The target is a DUF2577 domain-containing protein from Leuconostoc.

Target sequence: MAGEKLIDFIMQRHGNSSEYADIIFGIVSSINPLTIQVGDKLTLPSELLILGQNVSKRKIKIDGKSVEVDQSLNTKDSVAMIRMDGGQTFFVLEKTS

Starting minibinder sequence: SLSEKDARALIVALRSVVESLRDLVNALKEAEEPDQGKVRRVLAALRFFIEVSKEVLAEVPESLKEERRQLEEIIRSLEQLEREAEALQ

A model of the two together, with the target as the first chain:
Amino acid sequence: MAGEKLIDFIMQRHGNSSEYADIIFGIVSSINPLTIQVGDKLTLPSELLILGQNVSKRKIKIDGKSVEVDQSLNTKDSVAMIRMDGGQTFFVLEKTS
Amino acid sequence: SLSEKDARALIVALRSVVESLRDLVNALKEAEEPDQGKVRRVLAALRFFIEVSKEVLAEVPESLKEERRQLEEIIRSLEQLEREAEALQ
Repeated sequence: MAGEKLIDFIMQRHGNSSEYADIIFGIVSSINPLTIQVGDKLTLPSELLILGQNVSKRKIKIDGKSVEVDQSLNTKDSVAMIRMDGGQTFFVLEKTS
Repeated sequence: SLSEKDARALIVALRSVVESLRDLVNALKEAEEPDQGKVRRVLAALRFFIEVSKEVLAEVPESLKEERRQLEEIIRSLEQLEREAEALQ
């Protein structure tokens, strides 16, 4: 819900044309190494990816104990990404299923 | 201009982004020799979201004082993280 509003905001202001689209959708094509397929002809290597907390494994504390929250990616997951840095960096925001 | 509901939804989303980037910067600060490619990419993300957060703030009506205050805190947090990441270069 909140992620959808941020995506909408970015698309309205930064998704100016197909050449400069800031929101990119993709499908995880492998995990080790992590790669994401965008369309028919583009595979993003892990070196271009930054994973946000909503697509990662992280630890939180509950009653003083560490608890693992695992939202990590699996093959065939659909994701929304934000393209930045002239296409040299993609922030993986969330799964779109 | 943004409604109160939309401004609050954007604030929630941007706070999640701040926490994601905070974790990444902190991990780089703990590394003995931080990967410079990763530092560069985290900096690119910080700068992008600073710009987005300022654009959101510009769309929040002046009457929504609390939402504006929270966005200003988000911007300050991102700017601090940017300075911390720049120190790793």

All structures and outcomes here are computed, and none has been confirmed by experiment.

L10Y, in the binder's first helix, gave a predicted loss. Tyrosine lay against the same target residues as leucine, K5, L6 and F9, so the contacts alone did not explain it, though the ring may have fitted less comfortably.

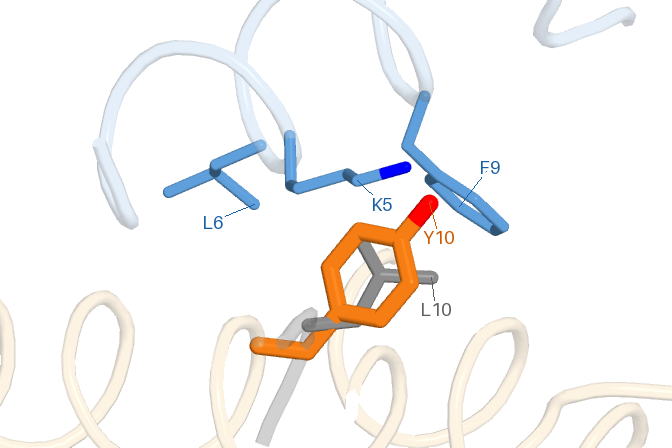
Binder substitution L10Y beside target K5, L6 and F9, with the old side chain in gray, the new one in orange and target residues in blue. Here and below, any dashes link polar atoms that lie close in one sampled model; the discussion ignores those that don't recur across predictions.

With S20L, also in the first helix, predicted binding was weaker. Leucine kept serine's contacts with target G52 and F91 but lost the hydrogen bond to the backbone of target Q53. Binder S16 also lost its bond to target N54, suggesting that this edge suited small polar side chains.

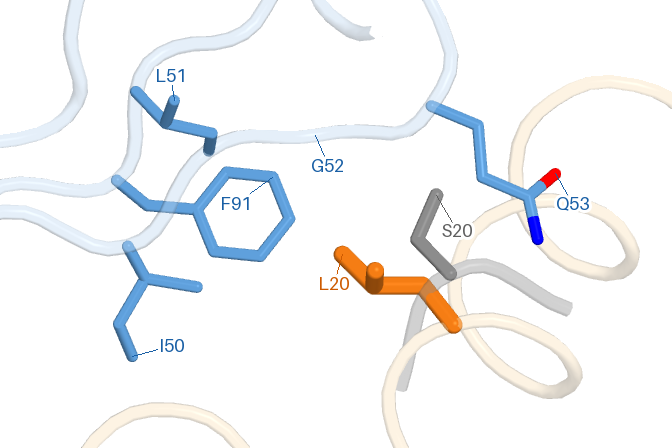
S20L with target I50, L51, G52, Q53 and F91.

Pairing L10W with A13Y sharply decreased predicted affinity. Binder L10 had touched target K5, L6 and F9, and binder A13 had touched target A2 and L6, but the variant could not be placed reliably. Two large rings may have crowded the target's N-terminal region.

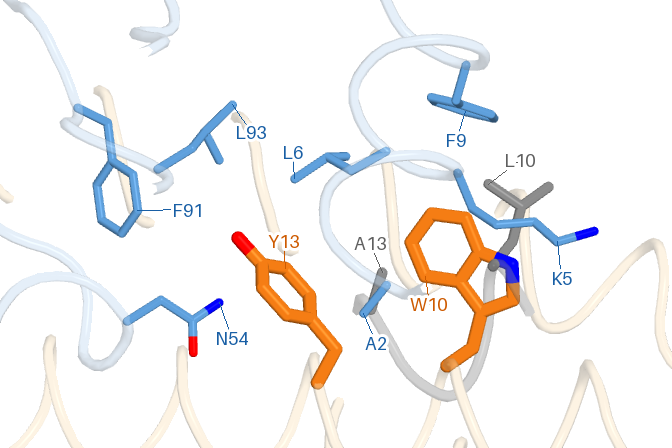
L10W and A13Y with target A2, K5, L6, F9, N54, F91 and L93.

R41E with A44N, in the second helix, produced a large predicted loss. Arginine had bonded to the backbone of target E47 and lain along E47, L48, I50 and T89. Glutamate instead touched target G87 and hydrogen-bonded to T89 and the Q88 backbone, while asparagine bonded to the backbone of target D85, where alanine had rested. These bonds apparently did not compensate, although the two substitutions' effects could not be separated.

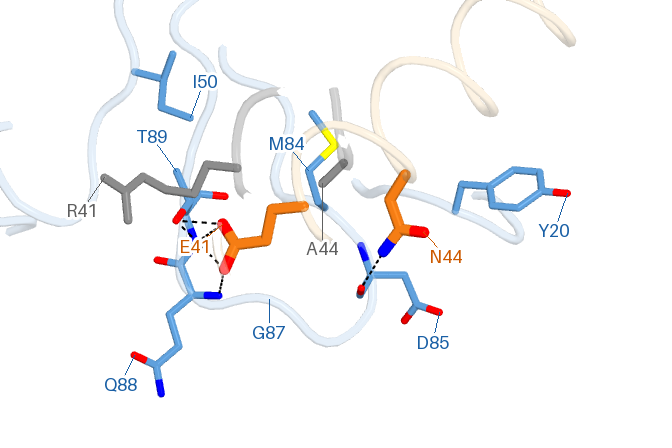
R41E and A44N with target I50, M84, D85, G87, Q88 and T89.

The D6E and A13F variant underperformed in silico. Glutamate preserved the salt bridge to target K5, and phenylalanine added target G3 and L93 to alanine's contacts with A2 and L6. However, binder V12, S16 and V52 each lost an interaction, perhaps because the ring shifted the binder.

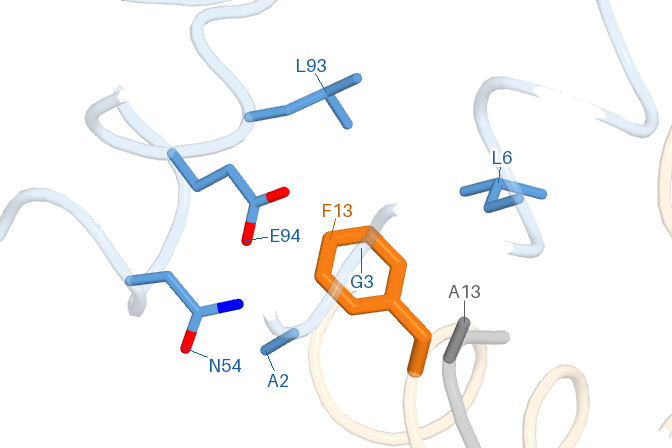
A13F with target A2, G3, L6, N54 and L93.

V17W was expected to hurt binding considerably. Valine, in the first helix, had only grazed target L6 and L93, whereas tryptophan pressed against L93. Across the interface, binder R41 left target E47 and L48, and binder A44 left target D85, suggesting that the indole was accommodated at the second helix's expense.

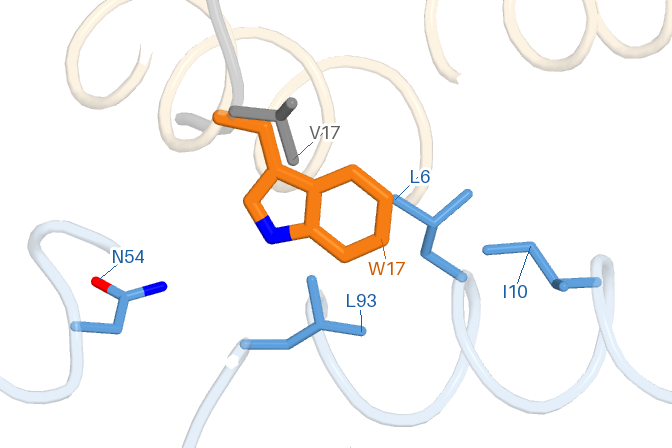
V17W with target L6, I10, N54 and L93.

Predicted affinity decreased with R41L. Leucine still touched target L48, I50 and T89 but could not supply arginine's hydrogen bond to the E47 backbone, and the bond from binder S16 to target N54 also disappeared. Nonpolar contact seemed to be only part of arginine's contribution.

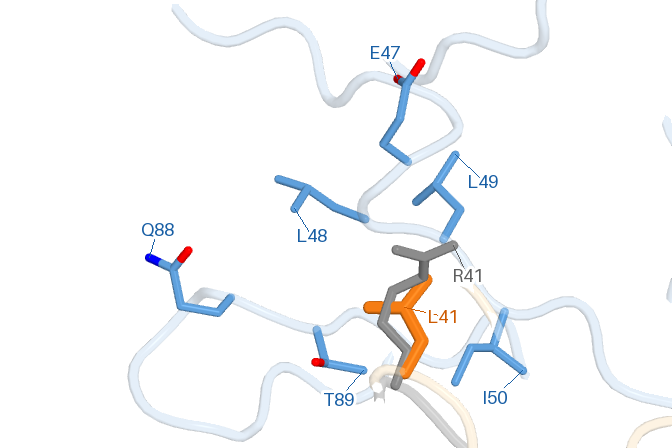
R41L with target E47, L48, I50 and T89.

L14R made predicted binding much weaker. The first-helix leucine had rested on target L6, and with arginine there was no dependable model of the complex. Burying a charge against that hydrophobic side chain was a plausible cause.

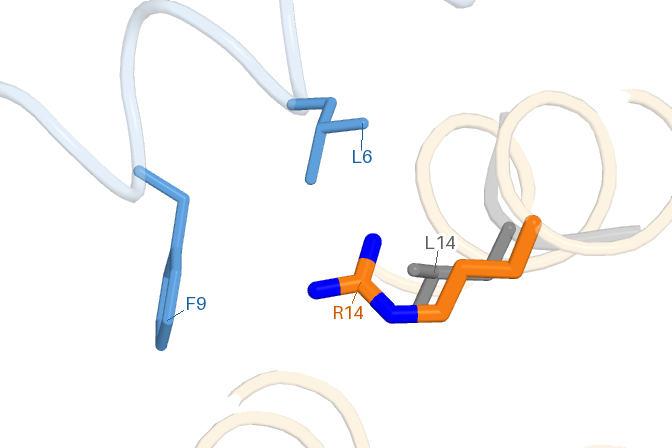
L14R with target L6 and F9.

Together, L10N and F49M underperformed by a wide margin in silico. The shorter, polar asparagine only brushed target K5, L6 and F9. In the second helix, methionine touched target M84 in place of phenylalanine's partners, I82 and F91. Either reduction in hydrophobic packing could have been responsible.

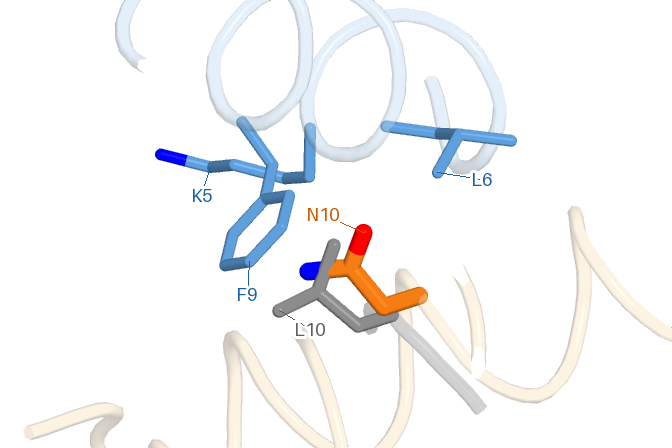
L10N with target K5, L6 and F9.

E59L, in the second helix, left predicted binding essentially unchanged. The salt bridge to target R13 gave way to a leucine contact with target F9. Binder E51 formed its own bridge to R13, which may have offset the loss.

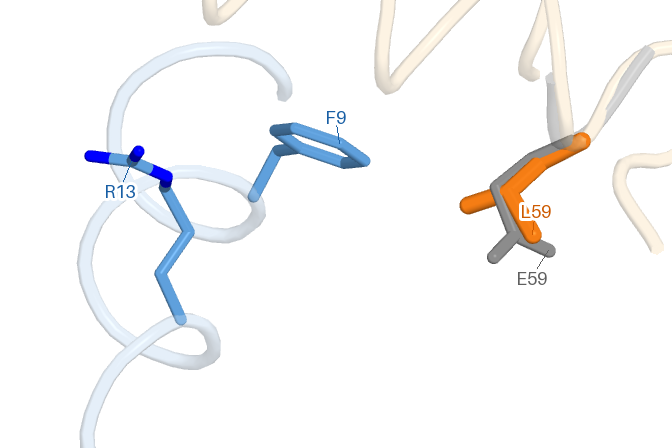
E59L with target F9 and R13.

R41T brought a large predicted loss. Threonine touched target I50 and T89 but reached neither E47 nor L48, and binder S16 again lost its bond to target N54. Since leucine had retained L48 and cost less, side-chain reach appeared to matter here.

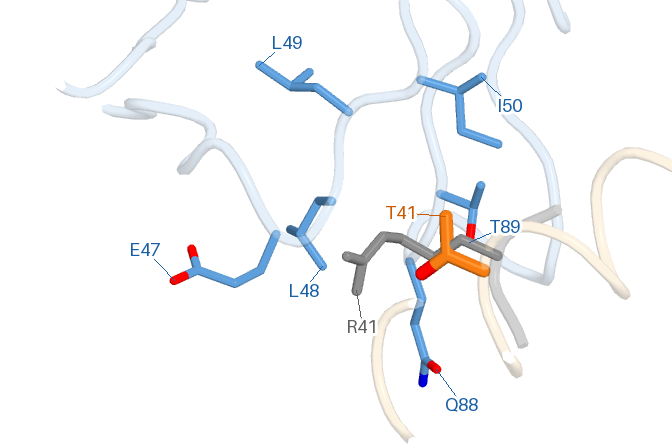
R41T with target E47, L48, I50 and T89.

L10I gave a predicted gain and was carried forward as the best design so far. Isoleucine met the same target residues, K5, L6 and F9, while binder L2 replaced binder V52 against F9. The contacts offered no clear explanation, but a compact, branched hydrophobe may have fitted this surface more snugly.

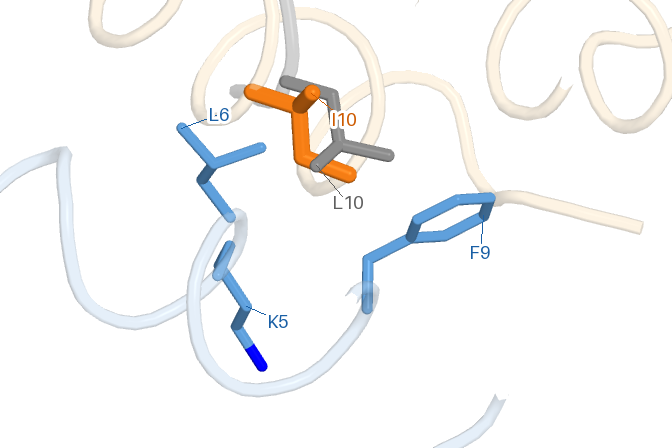
L10I with target K5, L6 and F9.

Added to the L10I design, binder K5E made no appreciable difference in silico and was not kept. Neither lysine nor glutamate made lasting contact with the target from this first-helix position, consistent with its tolerance of a charge reversal.

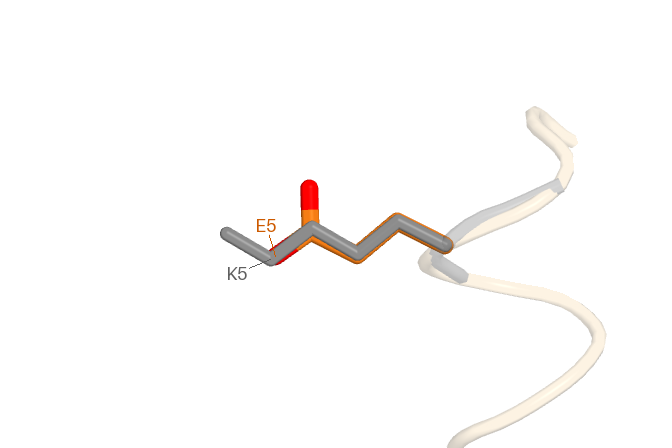
Binder K5E, with no target residue near enough to be drawn.

With F48Y and V52T in the second helix, predicted binding was stronger, and both joined L10I in the best design so far. Tyrosine kept phenylalanine's packing on target I82 and M84, left target I10, and gained a hydrogen bond to target D22. Valine had rested on target I10, whereas threonine only skimmed target L6, F9 and I10. A hydroxyl meeting a carboxylate was a plausible benefit, but neither substitution was tested alone.

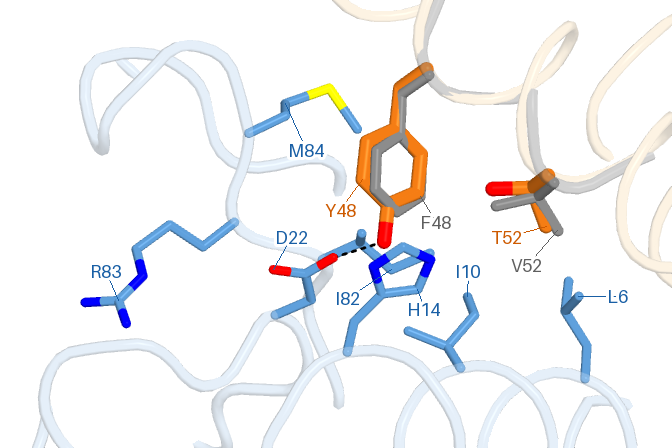
F48Y and V52T with target L6, I10, H14, D22, I82 and M84.

L24H, in the first helix, increased predicted affinity and was added to the best design so far. Leucine had scarcely reached target I50. Histidine settled against it and hydrogen-bonded to the backbone of target L51, so its polar ring seemed suited to a strand offering both a nonpolar side chain and an available backbone group.

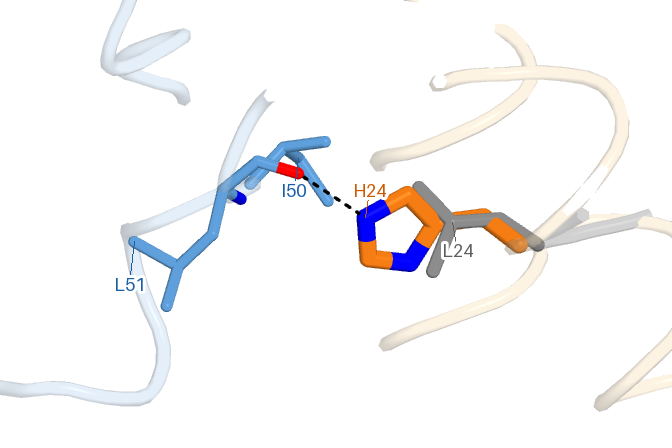
L24H with target I50 and L51.

Combining F49Y and V56W on that background was expected to hurt binding greatly, and neither was kept. Tyrosine retained phenylalanine's contacts with target I82, M84 and F91, while tryptophan extended valine's contact with target F9 to target L6 and I10. Meanwhile, binder D6 no longer packed against target K5, and binder I10 lost target K5 and L6. The indole may have displaced the first helix, or the new hydroxyl may have suited its nonpolar surroundings poorly.

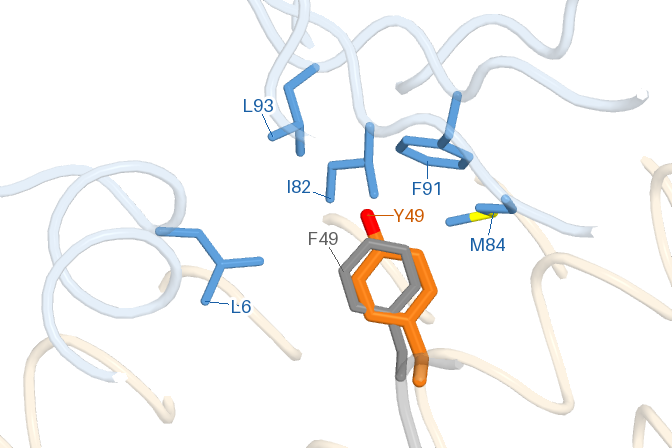
F49Y with target L6, I82, M84, F91 and L93.

The best design overall carried L10I, L24H, F48Y and V52T. Its predicted binding was much stronger than that of the starting design, with a confidently modelled interface.

Final sequence: SLSEKDARAIIVALRSVVESLRDHVNALKEAEEPDQGKVRRVLAALRYFIETSKEVLAEVPESLKEERRQLEEIIRSLEQLEREAEALQ

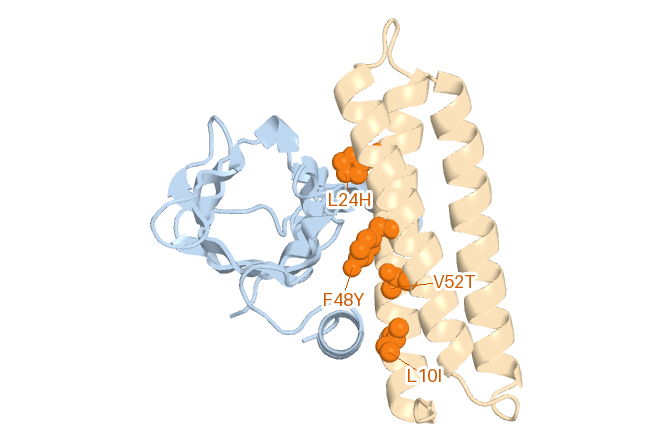
The final complex, with the target in pale blue, the binder in pale orange and side chains that differ from the start as orange spheres.

For this target, the predictions favored modestly sized hydrophobes against the helix bearing L6 and F9, with isoleucine preferred at binder position 10, leucine at 14 and valine at 17. The best design also kept A13 and V56 there, and covered target I82, M84 and F91 with binder Y48 and F49, although these positions were only changed in pairs.

Around that core, the predictions favored side chains able to hydrogen-bond: binder S20, H24 and the long R41 to the backbones of target Q53, L51 and E47, and probably binder Y48 to target D22. Binder D6 and R40 paired with target K5 and D85, while binder positions 5 and 59 tolerated the changes tried. The predictions argued against large rings at binder positions 10 and 17, and possibly 13 and 56, a positive charge at 14, leucine at 20, and shorter side chains at 41.